The target is a cupin domain protein.

Target sequence: MNLNNNDIIKVANIDNIDEGKEIIAMNKKFKTICFVFDVGKGLPNHTHNGYASVLVYDGSVSLEFVNGEKYELNKGDFMPFDARIEHNVIARSKSKVLVTISESLAE

Starting nanobody sequence: QVQLVESGGGSVQAGGSLRLSCAASGRTYSVFLYAWFRQAPGKERENVAVIFVSSGSTYYAESVKGRFTISRDNAKNTVYLQMNSLKPEDTAVYYCAAAGDDNDGFSIEGLVDYWGQGTQVTVSS

Predicted starting complex, target first:
Amino acid sequence: MNLNNNDIIKVANIDNIDEGKEIIAMNKKFKTICFVFDVGKGLPNHTHNGYASVLVYDGSVSLEFVNGEKYELNKGDFMPFDARIEHNVIARSKSKVLVTISESLAE
Amino acid sequence: QVQLVESGGGSVQAGGSLRLSCAASGRTYSVFLYAWFRQAPGKERENVAVIFVSSGSTYYAESVKGRFTISRDNAKNTVYLQMNSLKPEDTAVYYCAAAGDDNDGFSIEGLVDYWGQGTQVTVSS
Repeated sequence: MNLNNNDIIKVANIDNIDEGKEIIAMNKKFKTICFVFDVGKGLPNHTHNGYASVLVYDGSVSLEFVNGEKYELNKGDFMPFDARIEHNVIARSKSKVLVTISESLAE
Repeated sequence: QVQLVESGGGSVQAGGSLRLSCAASGRTYSVFLYAWFRQAPGKERENVAVIFVSSGSTYYAESVKGRFTISRDNAKNTVYLQMNSLKPEDTAVYYCAAAGDDNDGFSIEGLVDYWGQGTQVTVSS
């Protein structure tokens, strides 16, 4: 852990993250956030300037892109994607998801 | 926005104890961690302790591990730093800090978005 350098380097136990969200990794190259979503909650339509991945630690979510593609993800599913394409993430059941996003890797 | 107000600072003899409090107000529902920092004269500000809101996980600087305890009362939106076995080298201004996500959470400047005004702790030998 080094908040003096704006780094989050720690052992995270996802089982202990029970609500809301927690940033579990942060550095100059990427950020990983654990989200806990109640049914029907999630991330509304947005973009991010880079690539991302979603890991479904528990529960189920849908990932919908503005181009019409839709993916249903269940516990254990991992999906990398281009976050520059507008998308959302919606929980179909109570869910924990890990989202990794990369910042400023390429322009 | 989030406002942080520290209290509980003062003077104490070496070996003594103090408890610092940090009252948080405003949009505290967006805060995902609280921390204590300190700055001794002639030194850079350093992180002393961290508590994550969701997991309750805590982290400490090696220099205070086993002597200081960070805790949080979520009902009162108050963060504490219990400081035991105080040493003269613990003399510093102590700052409460918070990180929230009122924006996308990405910042080149740093993780911490909000700072208190600081409270002086003086430990005499």

Every structure and every effect on binding described here comes from computation, not from experiment.

## Candidate 1: F32Y+D102Y

The binder's F32, in CDR1, rests against target K21 and I23, while its D102, in CDR3, has no steady partner. Is F32Y+D102Y predicted to weaken or strengthen association with the target?

Strengthen it, greatly, and both changes carry forward. Y32 keeps the same neighbours, and Y102 still lacks a lasting contact. The binder shifts, however: its S57 hydrogen-bonds to target E22, its Y59 meets target I8, and its D104 forms a salt bridge with target K31. This repositioning may explain the gain, which cannot be assigned to either change alone.

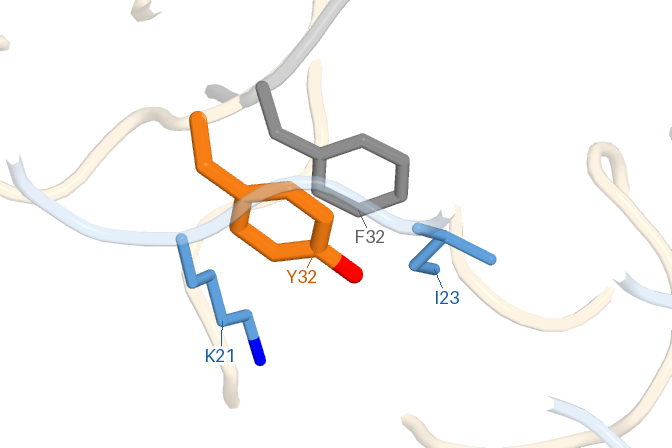
Binder change F32Y, with the old side chain gray, the new one orange, and target K21 and I23 blue. In every panel, a dashed line is a polar contact in that particular model; the text counts only contacts that most of the models share.

## Candidate 2: Y32D

Binder Y32 lies on the target's strand residues K21 and I23. Does Y32D retain, exceed or fall short of the predicted binding of the best design so far?

It falls far short, and no reliable binding arrangement emerges. Although aspartate could pair with lysine, this patch probably needs a ring to cover the isoleucine and the lysine's hydrocarbon stem.

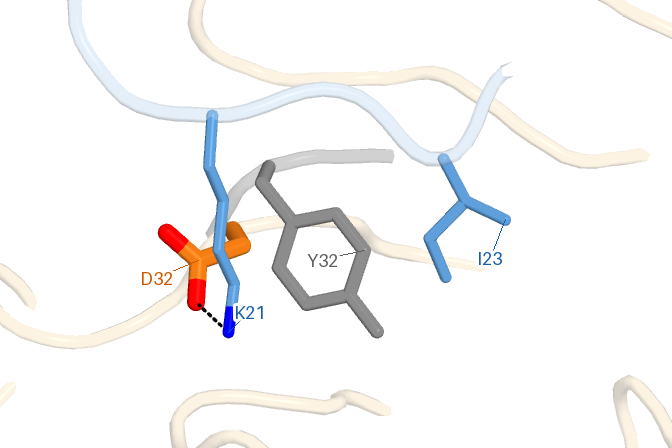
Binder change Y32D beside target K21 and I23.

## Candidate 3: F52N

In CDR2, binder F52 touches target I8, E22 and I23. Is F52N expected to make the binder less effective?

Yes, much less. N52 reaches only target E22, and the salt bridges from binder D101 and D104 to target K21 and K31 disappear. A small polar amide apparently cannot replace a ring against the isoleucines.

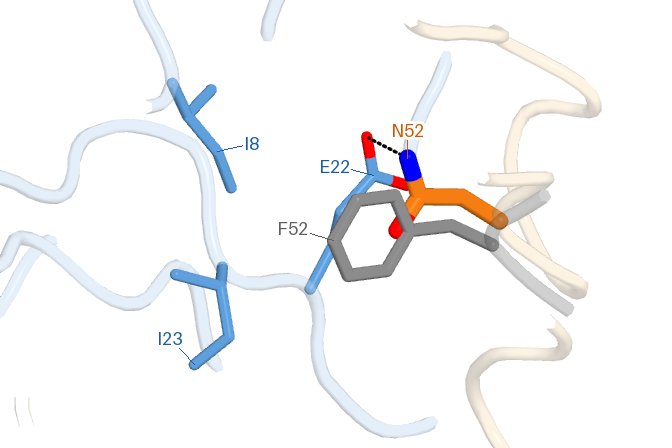
Binder change F52N near target I8, E22 and I23.

## Candidate 4: F106N+L111K

In CDR3, binder F106 sits among target F30, K31, S102 and E103, and binder L111 covers target I23 and M26. Is predicted binding preserved in F106N+L111K?

No, it is sharply reduced, and the binder cannot be placed with confidence. Putting polar and charged groups against nonpolar surface is the likely cause, though either change could dominate.

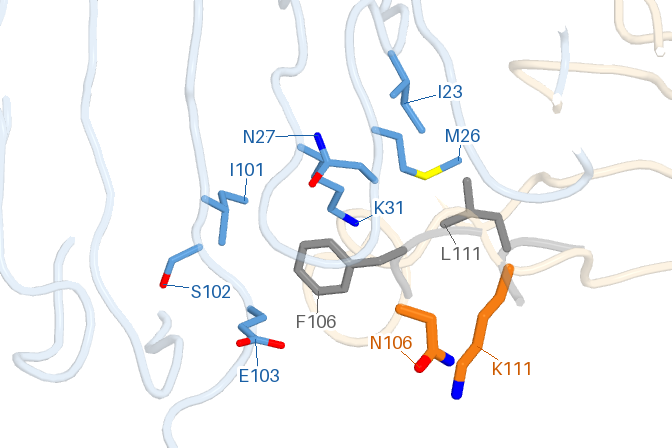
Binder changes F106N+L111K, overlaid on the earlier pose, near target I23, M26, K31 and E103.

## Candidate 5: Y32W+S57R

Binder Y32 contacts target K21 and I23, and binder S57, in CDR2, hydrogen-bonds to target E22. What would you predict for target engagement with Y32W+S57R?

Much weaker engagement is predicted. W32 keeps the same partners, while R57 forms a salt bridge with target E22, touches target A12 and bonds to the backbone of target I23. These attractive-looking contacts do not explain the loss.

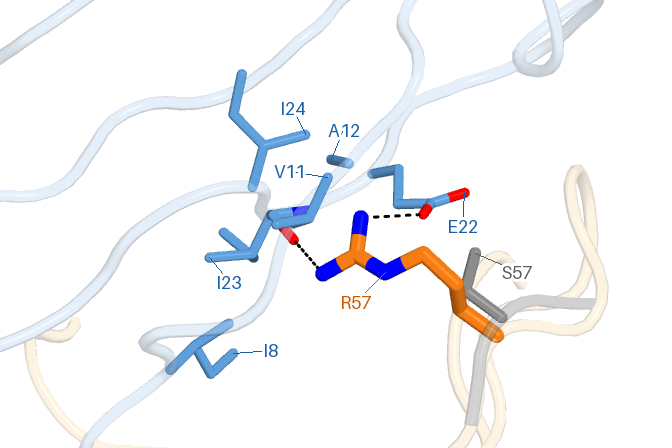
Binder change S57R near target A12, E22 and I23.

## Candidate 6: S55G+F106L

Binder S55, in CDR2, touches target N16 and hydrogen-bonds to target E22 through both backbone and side chain. Binder F106 lies against target F30, K31, S102 and E103. Does S55G+F106L help or harm predicted binding?

It harms it badly, leaving no convincing model of the complex. Glycine removes a hydroxyl and leucine removes a flat aromatic face, and either loss could matter.

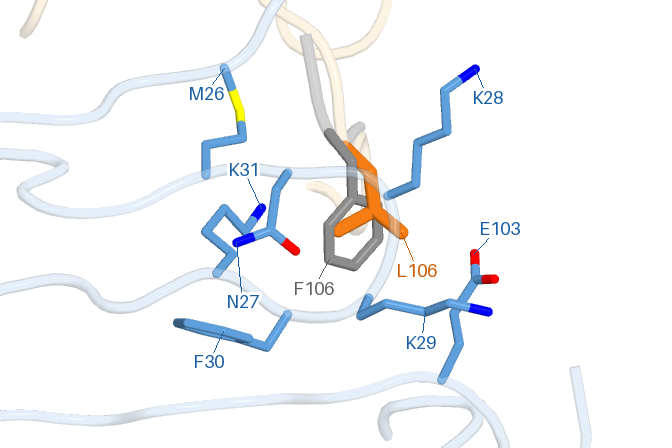
Binder change F106L near target F30, K31 and E103.

## Candidate 7: S55E

Here binder S55, the partner of target N16 and E22, changes alone. Does S55E weaken or strengthen the modelled association?

It weakens it severely, and the binder's position becomes uncertain. A carboxylate in place of the hydrogen-bond donor probably repels target E22.

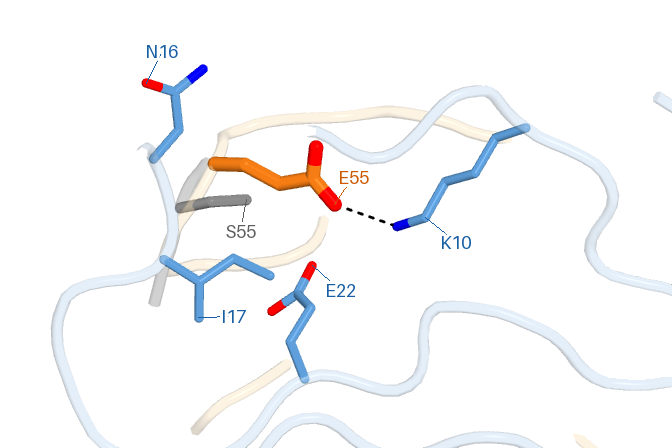
Binder change S55E near target N16, I17 and E22.

## Candidate 8: I108W

Binder I108, in CDR3, touches target M26. Does I108W retain, exceed or fall short of the computed binding of the best design so far?

It exceeds it, and the change is kept. W108 holds on to target M26, extends to target N6 and I8, and makes a backbone hydrogen bond to that N6. The broad indole ring seems to cover enough extra surface to outweigh binder F52 losing touch with target I8.

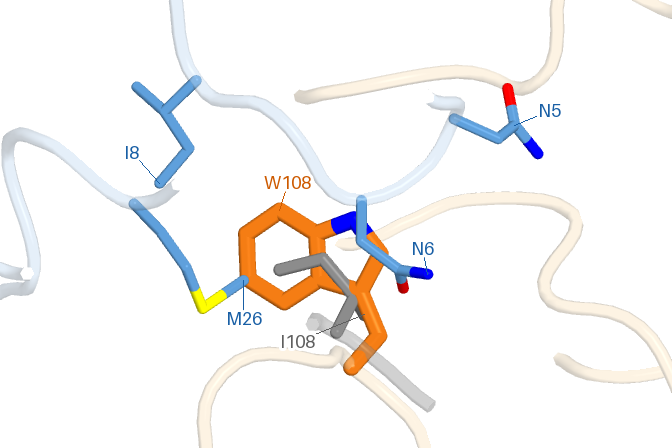
Binder change I108W among target N5, N6, I8 and M26.

## Candidate 9: T58D

The backbone of binder T58, in CDR2, hydrogen-bonds to target K10. Is T58D predicted to render the binder less effective?

No, about equally effective, so T58 stays. D58 keeps the bond and adds a salt bridge to target K10, while binder F106 loses contact with target I101. The new charge pair may simply repay that loss or the cost of shedding water.

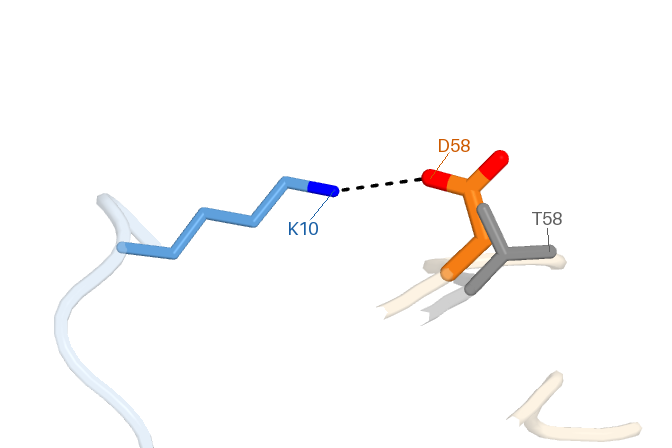
Binder change T58D beside target K10.

## Candidate 10: Y32D+F52R

Binder Y32 and F52 together cover target K21, E22 and I23. Is binding expected to survive Y32D+F52R intact?

No, it drops steeply, with no dependable placement of the binder. Charges that complement the target on paper apparently cannot stand in for the rings. Y32D is already very damaging alone, so the part played by F52R is unclear.

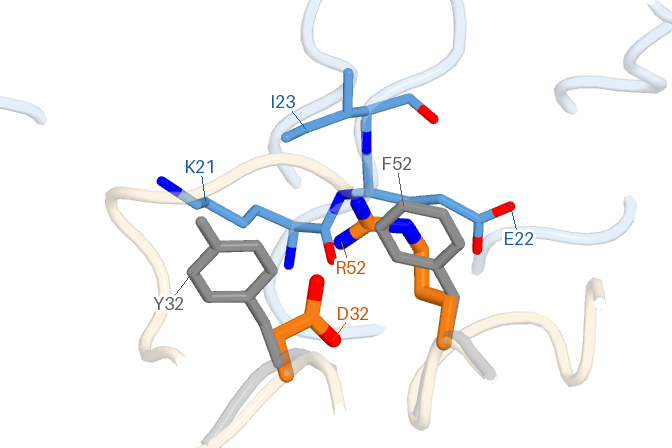
Binder changes Y32D+F52R, overlaid on the earlier pose, beside target K21, E22 and I23.

## Candidate 11: G100S+G105S

In CDR3, binder G100 has no persistent contact, and the backbone of binder G105 bonds to target K31. What is the predicted consequence of G100S+G105S for engagement?

Probably stronger engagement, and both changes carry forward. S100 makes a backbone hydrogen bond to target K21, and S105 keeps the one to target K31. Binder Y102 now meets target F35, the backbone of binder N103 bonds to target K31, and binder D104 bonds to target H48.

In exchange, binder D101 leaves target K21, and both D101 and D104 lose their salt bridges. Serine is less flexible than glycine, so the pair may settle the loop into a better-fitting shape.

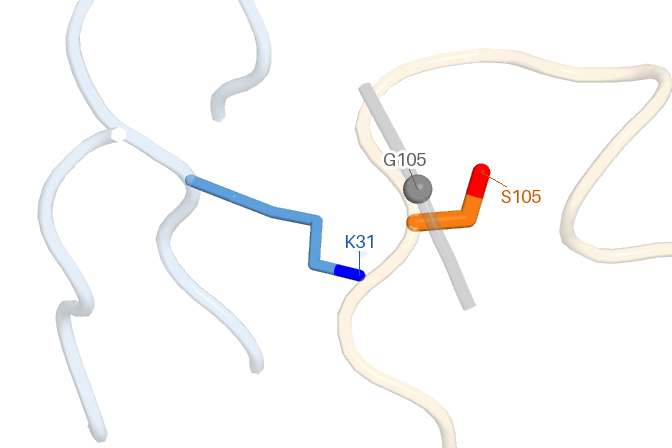
Binder change G105S beside target K31.

## Candidate 12: S54K+F106R

Binder S54, in CDR2, hydrogen-bonds to the backbone of target loop residues D18 and E19. Binder F106 nestles among target F30, K31, I101, S102 and E103. Put plainly, does S54K+F106R help or harm modelled binding?

It harms it greatly. K54 touches target E19 without those bonds, and binder S55 loses its contact with target N16 and its backbone bond to target E22. R106 trades target I101 and S102 for backbone bonds to target N27 and K28. Both long, charged side chains may fit poorly.

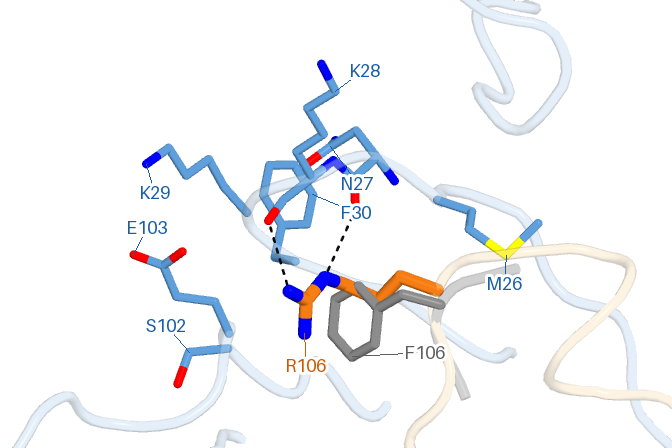
Binder change F106R near target N27, K28, F30 and E103.

## Candidate 13: S54D+S57K

Binder S54 bonds to the target backbone at D18 and E19, while binder S57 now only grazes target K10 and E22. Should S54D+S57K be expected to weaken or strengthen association?

Weaken it. D54 keeps only the bond to target D18, and K57 merely brushes target V11, A12 and E22. Binder S55 again loses target N16 and its backbone bond to target E22. Aspartate may be unwelcome beside this acidic loop, though its effect is not isolated.

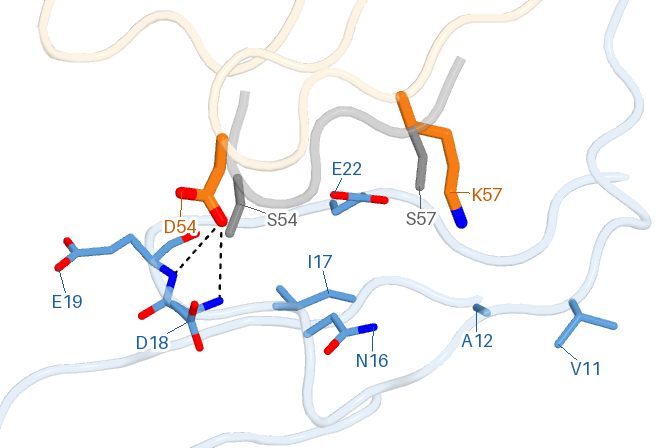
Binder changes S54D+S57K near target V11, A12, D18, E19 and E22.

## Candidate 14: F52Y+Y102L

Binder F52 lies on target E22 and I23, and binder Y102 on target F35 and L43. Does F52Y+Y102L match, exceed or fall short of the best design so far in predicted binding?

It falls short. Y52 keeps its partners and adds a bond to the backbone of target I23, while L102 keeps target F35 but exchanges target L43 for K21. Binder S54, S55 and D104 also lose contacts. The added hydroxyl may displace CDR2, or leucine may fill the tyrosine's space poorly.

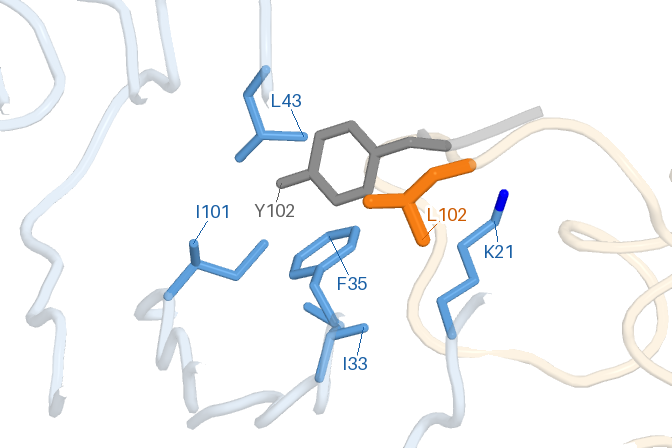
Binder change Y102L near target K21, F35 and L43.

## Candidate 15: S54G

Binder S54, which bonds to the backbone of target D18 and E19, now changes alone. Does S54G make the binder less effective in the prediction?

Yes, less effective. G54 only skims target E19, and binder S55 loses target N16 and its backbone bond to target E22. Every candidate replacing S54 shares those losses, suggesting that this serine also positions its neighbour.

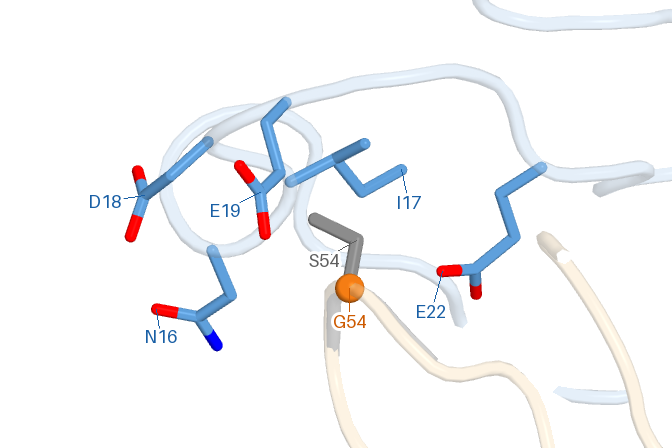
Binder change S54G near target N16, D18, E19 and E22.

## Candidate 16: F106Y

Binder F106 is surrounded by target F30, K31, I101, S102 and E103. Is computed binding preserved with F106Y?

No, it is reduced. Y106 still lies against target F30, K31 and I101 and bonds to the backbone of target S102, but no longer packs against that residue or target E103. The hydroxyl probably costs more in fit than its bond returns.

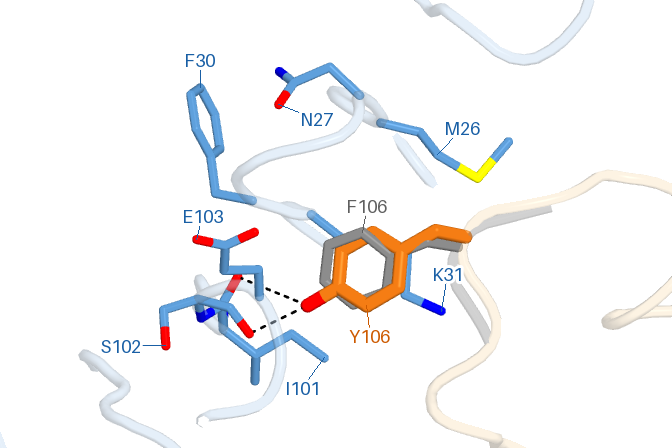
Binder change F106Y among target F30, K31, I101, S102 and E103.

## Candidate 17: S57I

Binder S57 makes only glancing contact with target K10 and E22. How is S57I predicted to affect engagement?

It probably weakens it. I57 settles against target K10, but binder S55 parts from target N16. Bulk here may disturb CDR2, which would also fit the candidates carrying arginine or lysine at this position.

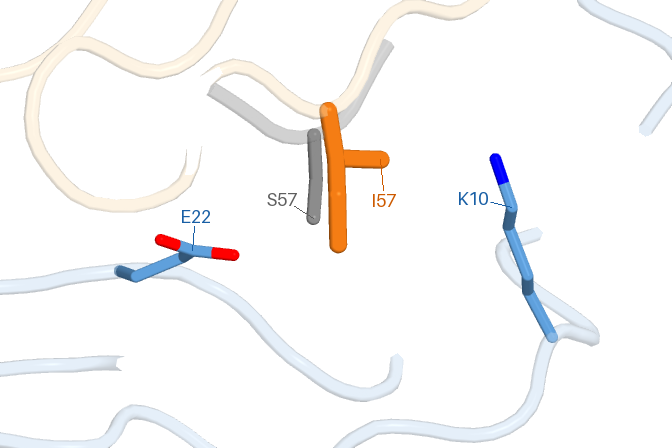
Binder change S57I beside target K10 and E22.

## Candidate 18: Y32A+F106V

Binder Y32 covers target K21 and I23, and binder F106 fills the site around target F30 and I101. Does Y32A+F106V help or harm expected binding?

It harms it heavily, and no trustworthy complex emerges. Both replacements are nonpolar, so size and shape probably matter at one or both sites.

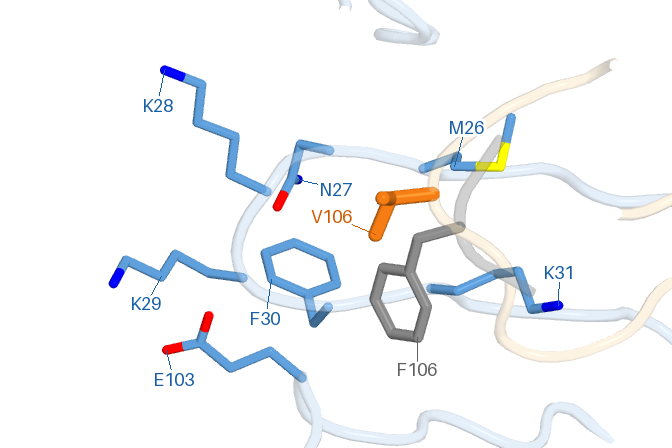
Binder change F106V, overlaid on the earlier pose, near target F30, K31 and E103.

## Candidate 19: S55R+S105R

Binder S55 touches target N16 and bonds to target E22, while the backbone of binder S105 bonds to target K31. Does S55R+S105R weaken or strengthen the predicted association?

Neither appreciably, so both serines stay. R55 lies along target N16, I17 and E22 and forms a salt bridge with the glutamate, and R105 keeps the backbone bond. Binder S54 gives up target D18 and E19 for a bond to target E22. Gains and losses seem to cancel.

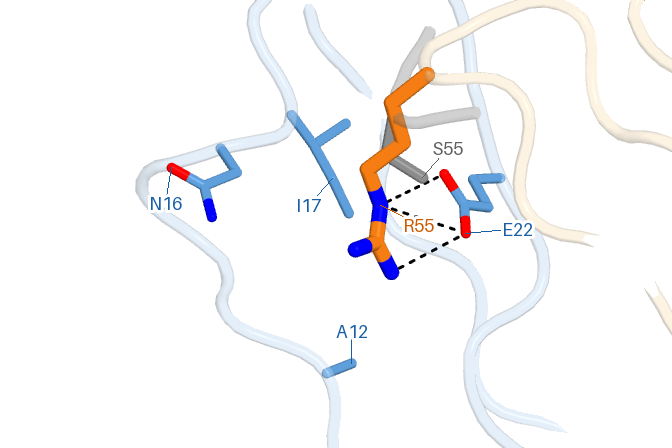
Binder change S55R near target A12, N16, I17 and E22.

## The resulting design

The best design overall is candidate 11, carrying F32Y+G100S+D102Y+G105S+I108W. It is predicted to bind far better than the starting nanobody, with a confidently modelled interface.

Final sequence: QVQLVESGGGSVQAGGSLRLSCAASGRTYSVYLYAWFRQAPGKERENVAVIFVSSGSTYYAESVKGRFTISRDNAKNTVYLQMNSLKPEDTAVYYCAAASDYNDSFSWEGLVDYWGQGTQVTVSS

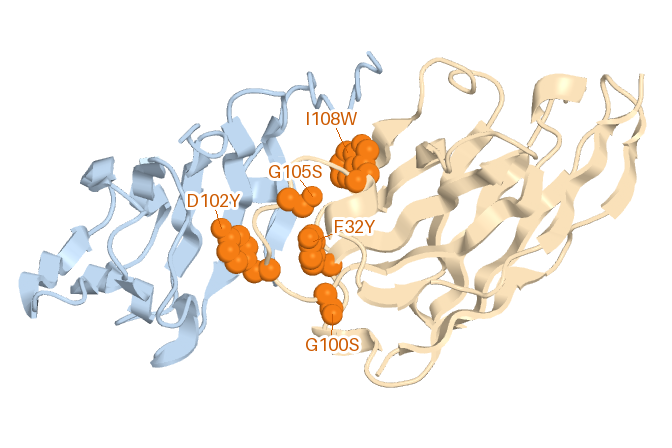
The whole final complex, with the target pale blue, the binder pale orange, and side chains that differ from the start as orange spheres.

## What this target wants

The predictions favor aromatic side chains over the target's nonpolar patches. Binder Y32 and F52 cover the target strand from K21 to I23, and binder F106 fits beside target F30 and I101, where even tyrosine does worse. Binder W108 spans target N6, I8 and M26. Binder Y102 on target F35 and L43, and binder L111 on target I23 and M26, complete the packing, though neither is tested alone.

They also favor small polar residues at binder positions 54, 55 and 57, facing the acidic target stretch from D18 to E22, although arginine at 55 is tolerated alongside S105R. Serines at binder positions 100 and 105 are favored as a pair, with backbone bonds to target K21 and K31.

The predictions argue against replacing the rings with small or charged residues, placing an acid at binder position 55, removing the hydroxyl at 54 or adding bulk at 57. An extra salt bridge or hydrogen bond is no guarantee of better predicted binding, especially when existing packing is lost with it.